# A nanobody against a Granulibacter bethesdensis cytosolic protein

A tryptophan on a helix is the landmark of this site on a cytosolic protein from Granulibacter bethesdensis. Nearby lie aspartates and a strand bearing aliphatic side chains. All structures and binding outcomes here were computed, and none was measured in the lab.

Target sequence: MHPFRTRPEMSTAPTLLHIISPEDWQNALKEGCYAPPGLEREGFIHLCTPEQLSFVLRLHYPDQDGLLLLSLSADDLSALLRWEVSEPDQPPFPHLYGALRTDHVLSIRPVTPQDRV

Starting nanobody: QVQLVESGGGVVQTGDSLMLSCTVSGHTLKGRALGWFRQTPRKQREFVAAINGIRGSTIYGNSVKGRFTVSRDNAKNMVYLRMNSLKPEDTAVYFCAVNEYVPEDLSDEDVYDYWGQGTQVTVSS

Predicted starting complex, target first:
């Protein structure tokens, strides 16, 4: 499954993902970081792996259009990254314990119908 | 509406340097994909260079790596391509391109929604 292929020399670390609205992304670009309200409430930002993306979309975003998908390098985030069980019967999810710096975002694209399968 | 205008093309000799400019109106550059492509009459459009407008990182086509440098000035809304050690094989129409998002493969011309009209670069023997 290769919806996008990264050149080997561009990244050797696992890719992590985050779903974001266009409005939040534009605000994050202005500020240089992304600190959603959930960060204050929970202490971390929810991320997922490519293998977990369809589950997260079905569970938390079942009928929402216009969403964007951030791709992030686990190596860039490693100091704040923890893998924690947050859904029953699911593998641990990556949680980012801090604001997401925009210069740690590798790429961004719209969420597609294929992402939900 | 987004418009891109390239400038700085011309006729130069093998070994010369040349700088192309791309003026972007209707978009800011931050957070966007910024690319340069080139085309000759006999070939498909070839990737030259791009900037990931989120991180500021750059990538280059194999035929220009080490000789060309892509850069930007966000305040002036300008994208540049400095071309050193020019060869006759670099003769082409050069196009500037922009996309609202930054996908994983910036070398794919199909990811860019907005294109300039191009500027001719001719490198004589």
């Amino acid at each position: 499954m290769h919806p996008f292929r990264t050149r080997p020399e561009m990244s050797t670390a696992p890719t992590l993902l985050h779903i974001i609205s266009p409005e939040d992304w534009q605000n994050a670009l202005k500020e240089g970081c992304y600190a959603p309200p959930g960060l204050e409430r929970e202490g971390f930002i929810h991320l997922c792996t490519p293998e977990q993306l369809s589950f997260v979309l079905r569970l938390h975003y079942p009928d929402q259009d216009g969403l964007l998908l951030l791709s992030l390098s686990a190596d860039d985030l490693s100091a704040l990254l923890r893998w924690e069980v947050s859904e029953p019967d699911q593998p641990p999810f990556p949680h980012l314990y801090g604001a997401l710096r925009t210069d740690h975002v590798l790429s961004i694209r719209p969420v597609t119908p294929q992402d939900r399968v | 509406q987004v418009q891109l205008v390239e400038s700085g093309g011309g006729v130069v000799q093998t070994g010369d340097s040349l700088m192309l400019s791309c003026t972007v109106s209707g978009h800011t550059l931050k957070g966007r994909a910024l690319g340069w492509f080139r085309q000759t009459p006999r070939k498909q459009r070839e990737f030259v260079a791009a900037i990931n407008g989120i991180r500021g990182s750059t990538i280059y086509g194999n035929s220009v790596k080490g000789r060309f440098t892509v850069s930007r000035d966000n305040a002036k809304n300008m994208v540049y391509l400095r071309m050193n050690s020019l060869k006759p094989e670099d003769t082409a129409v050069y196009f500037c391109a922009v996309n609202e998002y930054v996908p994983e493969d910036l070398s794919d011309e199909d990811v860019y929604d907005y294109w300039g009209q191009g500027t001719q670069v001719t490198v004589s023997s």

Numbering runs sequentially along each chain, without an antibody scheme. In the starting model, binder K30 in CDR1 hydrogen-bonded to the backbone of target L29. Binder N52, I54 and R55 in CDR2 and Y101 and V102 in CDR3 completed the interface. Every swap was made in the binder, and each trial was compared with the baseline, the best design up to that point.

## Trial 1: L29I/Y101W

L29I/Y101W was predicted to leave the nanobody better able to bind, and became the baseline. W101 kept the tyrosine's contacts with target L68, I108 and P110 and added R109, while binder V102 gained packing against target I108. Binder position 29 made no lasting contact either way. The larger ring plausibly helped, but the swaps were not separated.

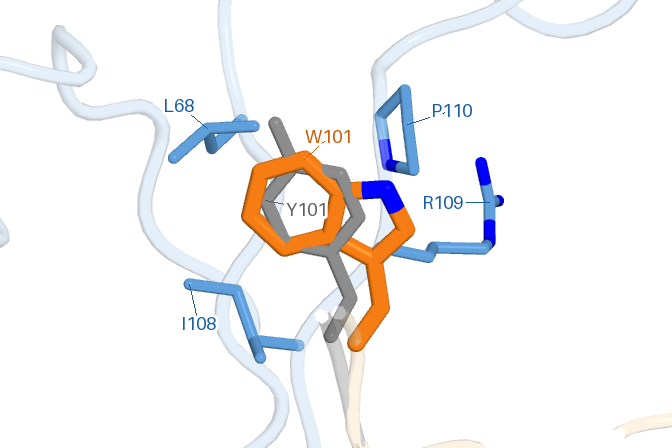
Y101W beside target L68, I108, R109 and P110, with the old side chain gray, the new one orange and target residues blue. Each close-up shows one of several predicted models, with close polar atoms joined by dashes; a bond that most other predictions lack is treated as absent in the text.

## Trial 2: N52Y/I54M/E104A

Introducing N52Y/I54M/E104A brought a steep decline in predicted binding. N52 had hydrogen-bonded to the backbone of target L106, I54 had rested against target W25, V105 and I108, and E104 in CDR3 had only grazed the target. The variant could not be placed reliably, so its contacts were unknown.

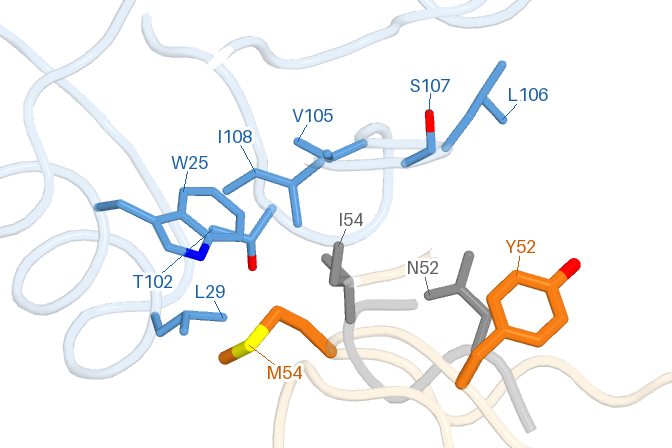
I54M and N52Y overlaid on the baseline pose, near target W25, V105, L106 and I108.

## Trial 3: G31M/V102Y/P103F

Carrying G31M/V102Y/P103F, the nanobody was modelled as a far weaker binder than the baseline, with no dependable pose. V102 had shared a backbone hydrogen bond with target I108, while G31 and P103 had just brushed the target. Bulky replacements may have crowded that close backbone approach.

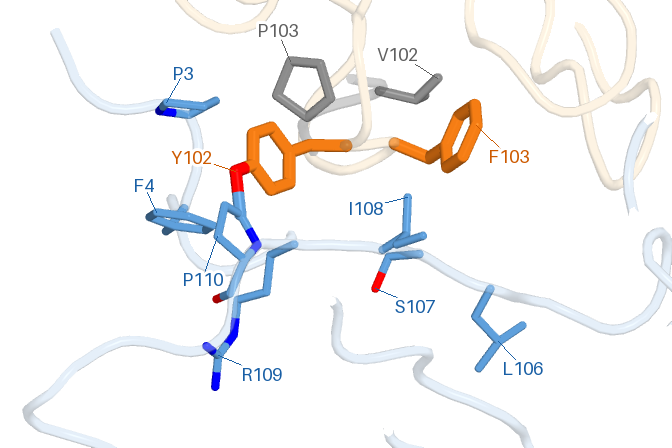
V102Y and P103F beside target P3, F4 and L106 through P110.

## Trial 4: K30R/N52S/I54K

The K30R/N52S/I54K variant was expected to show far weaker binding, and its placement was uncertain. It altered the hydrogen-bonding side chains at 30 and 52 and put a charge where I54 had met a hydrophobic patch. Any of these could have contributed.

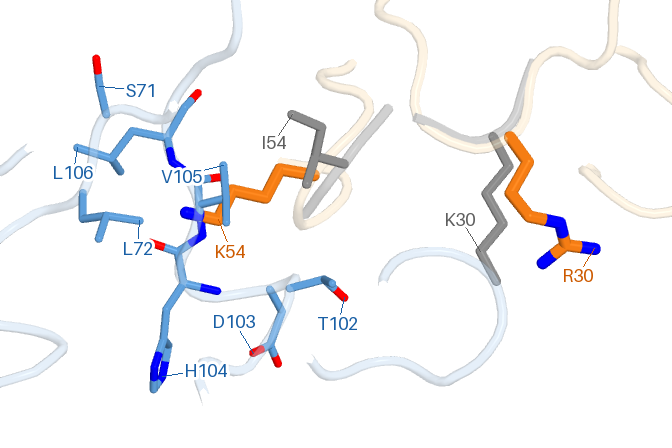
I54K and K30R overlaid on the baseline pose, with target S71, L72 and T102 through L106.

## Trial 5: R55T

R55T was predicted to leave the nanobody much less able to bind. R55 had formed a salt bridge with target D76, hydrogen-bonded to the D103 backbone and lain against target D103 and L106. No convincing complex emerged with threonine, probably because it lacks arginine's reach and charge.

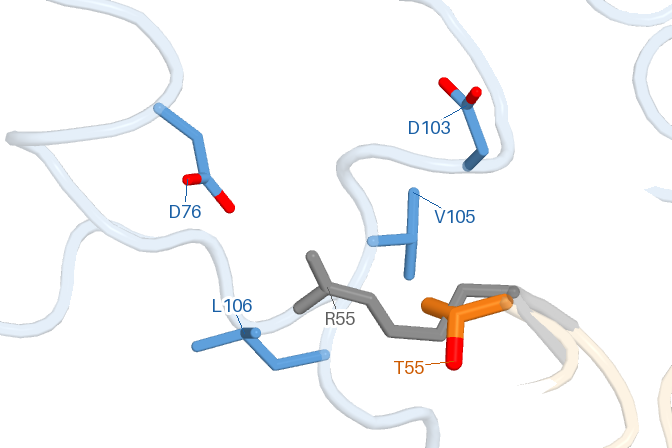
R55T overlaid on the baseline pose, near target D76, D103 and L106.

## Trial 6: N52E/R55M

With N52E/R55M came a large drop in computed binding and no trustworthy pose. Methionine removed the charge that had paired with target D76, and glutamate replaced a hydrogen-bonding amide with an acid. Both seemed ill suited to a region bearing aspartates.

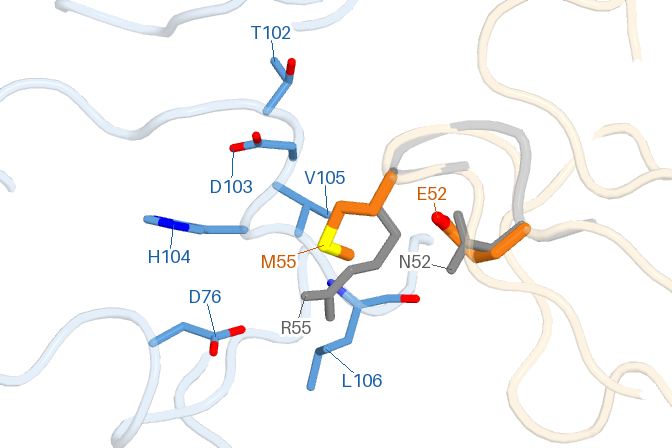
R55M and N52E overlaid on the baseline pose, near target D76, D103 and L106.

## Trial 7: K30Y/N52D/P103L

Carrying K30Y/N52D/P103L, the design was a far weaker binder in prediction, and its position was unresolved. K30 and N52 had both hydrogen-bonded to the target backbone. Aspartate cannot donate such a bond as asparagine can, which offered one possible explanation.

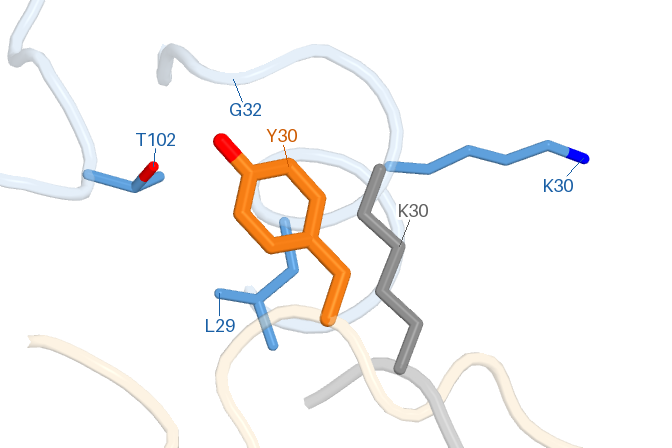
K30Y near target L29, K30, G32 and T102.

## Trial 8: K30R/N52F

The K30R/N52F variant was expected to bind far more weakly, and gave no reliable complex. Arginine preserved the charge at 30, but phenylalanine could not reproduce the side-chain hydrogen bond to target L106. That made N52F the likelier cause, though it was not isolated.

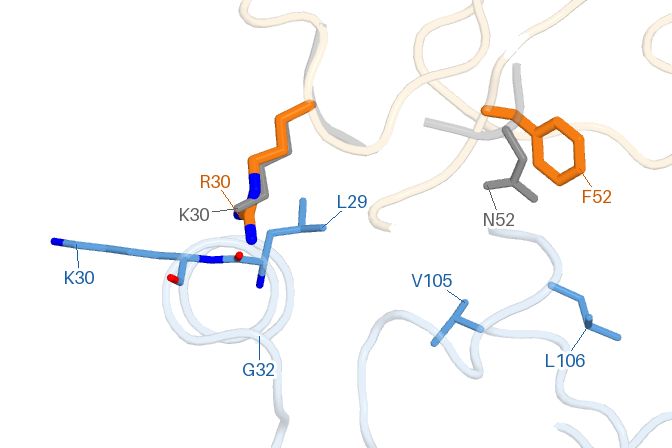
K30R and N52F overlaid on the baseline pose, near target L29, V105 and L106.

## Trial 9: G31R/N52Y/V102A

G31R/N52Y/V102A left the nanobody much less able to bind in the model, with no settled placement. Alanine trimmed the side chain that had met target S107 and I108, while positions 31 and 52 grew considerably. Lost packing and crowding were both plausible.

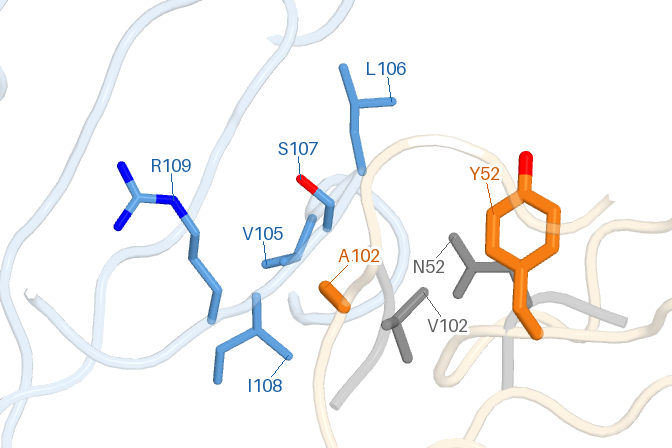
V102A and N52Y overlaid on the baseline pose, along target V105 through R109.

## Trial 10: I54A

Introducing I54A produced a sharp fall in predicted binding. Alanine still touched target W25 and V105 but no longer reached I108, and binder W101 lost its contact with target R109. The hydrophobic patch apparently needed more than a methyl group to fill it.

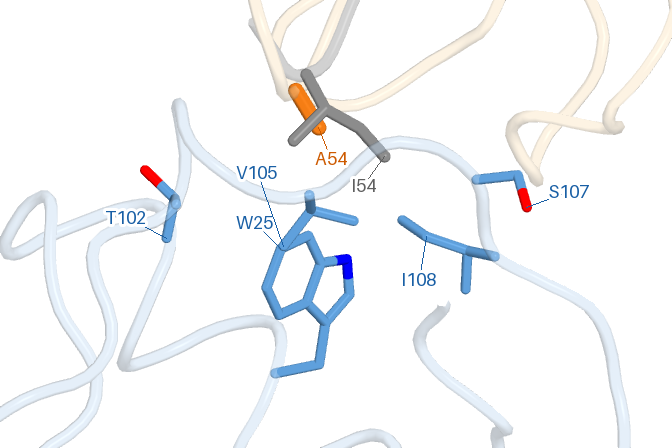
I54A among target W25, V105 and I108.

## Trial 11: R55K/V102G

With R55K/V102G, the nanobody was computed to be a far weaker binder and could not be positioned with confidence. Lysine kept the charge but lacked arginine's spread of hydrogen-bond donors, and glycine removed the side chain facing target S107 and I108. Whether lysine alone would be tolerated remained open.

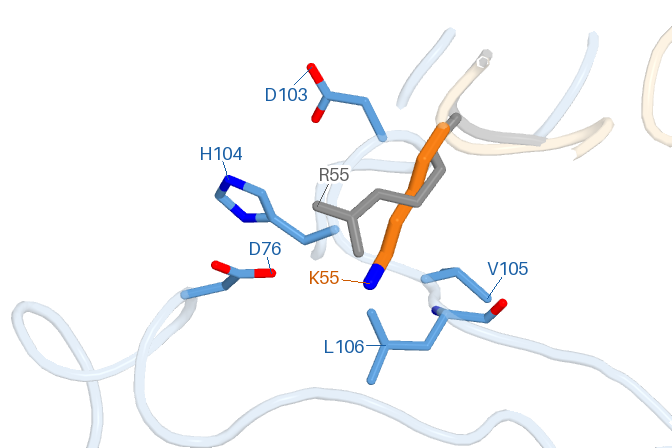
R55K overlaid on the baseline pose, near target D76, D103 and L106.

## Trial 12: I54T

The I54T variant was expected to show weaker binding than the baseline. Threonine retained contact with target W25 and V105 and added a hydrogen bond to the V105 backbone, but lost I108. Binder R55 also lost its bond to target D103. The penalty was milder than alanine's, perhaps because threonine's branched shape or new bond partly compensated.

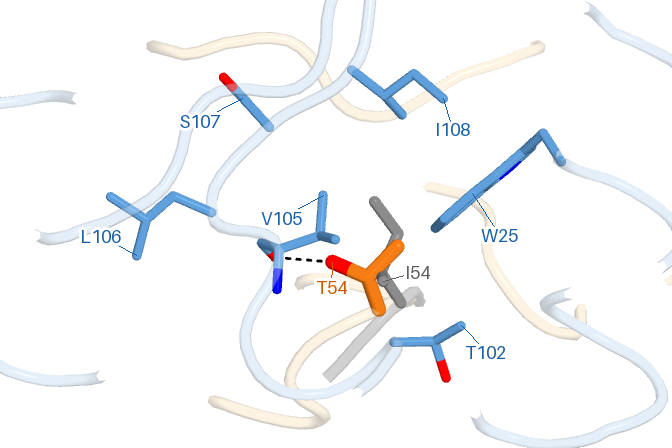
I54T among target W25, V105 and I108.

## Trial 13: R55V/V102Q

R55V/V102Q was predicted to leave the design far less able to bind. V55 kept only packing against target D103, and Q102 only the backbone bond to target I108. Binder W101 gained contact with target W25, but binder K30 and N52 lost their hydrogen bonds and I54 lost target I108, suggesting a general loosening.

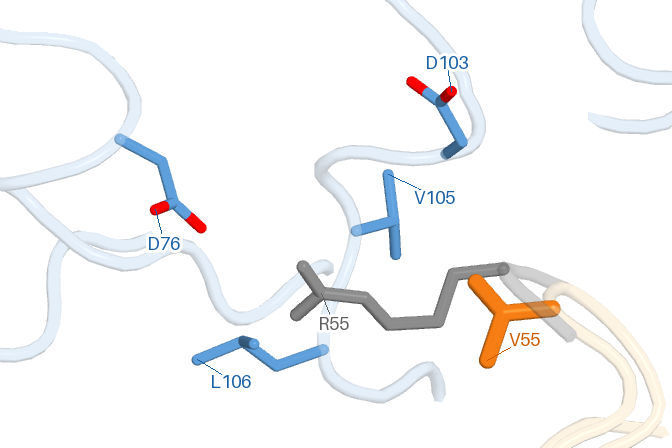
R55V near target D76, D103 and L106.

## Trial 14: V111T

Introducing V111T improved predicted binding, and the swap joined the baseline. Neither valine nor threonine at this CDR3 position touched the target consistently, so the contacts did not explain the gain.

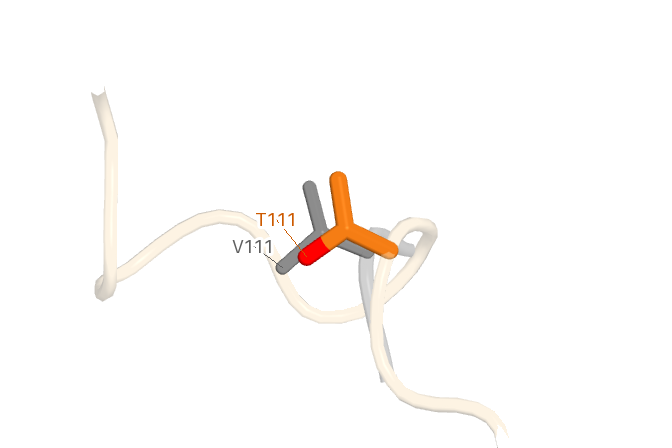
V111T, with no target residue close enough to draw.

## Trial 15: N52R/I54M

Carrying N52R/I54M, the nanobody was modelled as a much weaker binder. R52 still bonded to the target L106 backbone, and M54 met target W25, V105 and I108, though not T102, which I54 touched in this baseline. The pose shifted, separating binder R55 from target L106 and binder W101 from target R109. The longer side chains may have kept local contacts at the expense of the overall fit.

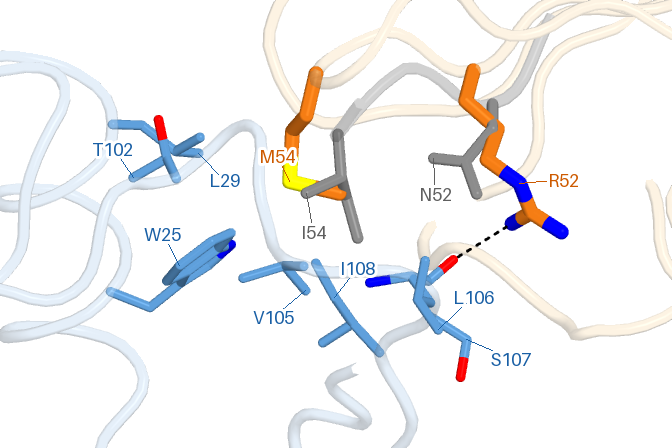
I54M and N52R near target W25, V105, L106 and I108, with the baseline binder overlaid on the new pose.

## Trial 16: L34Q/L106M/D110S

The L34Q/L106M/D110S variant was expected to show stronger binding, and became the baseline. Binder positions 34 in CDR1 and 106 and 110 in CDR3 had no persistent target contact before or after. An effect on loop shape was conceivable, but the contacts offered no explanation.

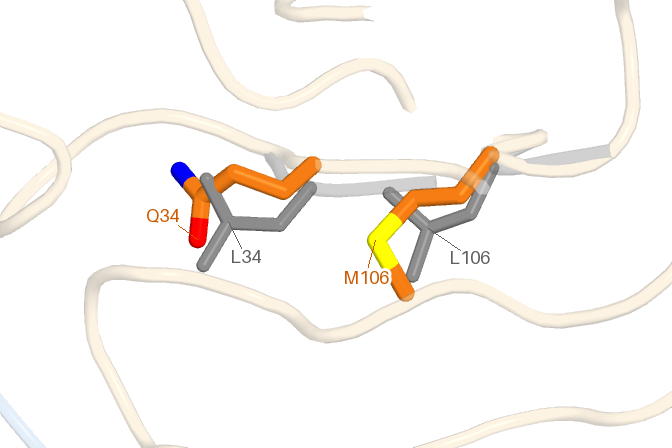
Binder L34Q and L106M, with no target residue close enough to draw.

## Trial 17: R55L/W101L

R55L/W101L was predicted to leave the nanobody much less able to bind. L101 touched the same target residues as tryptophan had. L55 still lay against target D103 and L106 but lost the salt bridge and hydrogen bond, and binder I54 lost target T102 and I108. This pointed toward position 55, although a cost from the smaller residue at 101 could not be excluded.

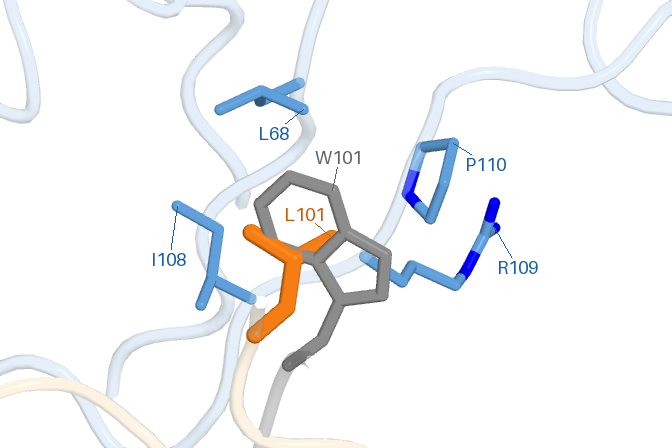
W101L beside target L68, I108, R109 and P110.

## The final design and what the predictions favored

The best design carried L29I/L34Q/Y101W/L106M/D110S/V111T. Its predicted binding was far better than the start's, and its interface was modelled with confidence.

Final sequence: QVQLVESGGGVVQTGDSLMLSCTVSGHTIKGRAQGWFRQTPRKQREFVAAINGIRGSTIYGNSVKGRFTVSRDNAKNMVYLRMNSLKPEDTAVYFCAVNEWVPEDMSDESTYDYWGQGTQVTVSS

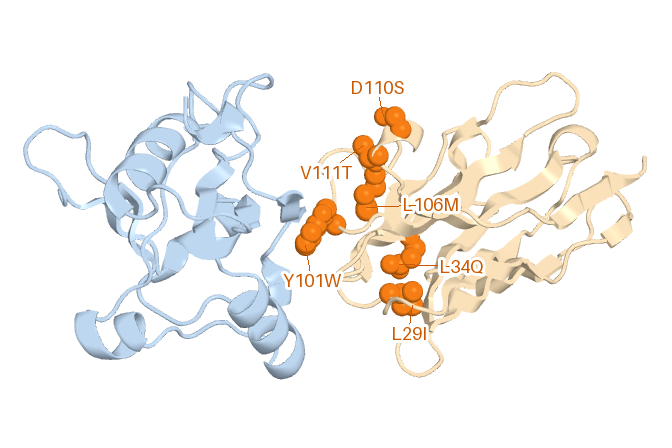
The final complex, with the target pale blue, the binder pale orange and side chains that differ from the start as orange spheres.

The clearest preferences, supported by single swaps, lay in CDR2. The predictions favored arginine at 55, spanning target D76 and the D103 backbone, and isoleucine at 54, a hydrophobe large enough to cover target W25, V105 and I108.

Evidence elsewhere at the interface came from combined swaps. It favored tryptophan at binder 101 over target L68 and I108 through P110, and compact valine at 102, where the backbone paired with target I108. It also favored keeping binder N52 and K30 as hydrogen-bond partners for the backbones of target L106 and L29, respectively.

The predictions argued against shrinking position 54 or making it polar, replacing R55, or changing several contacting residues together. Every predicted gain left CDR2 and V102 intact and, apart from Y101W, involved positions with no lasting target contact.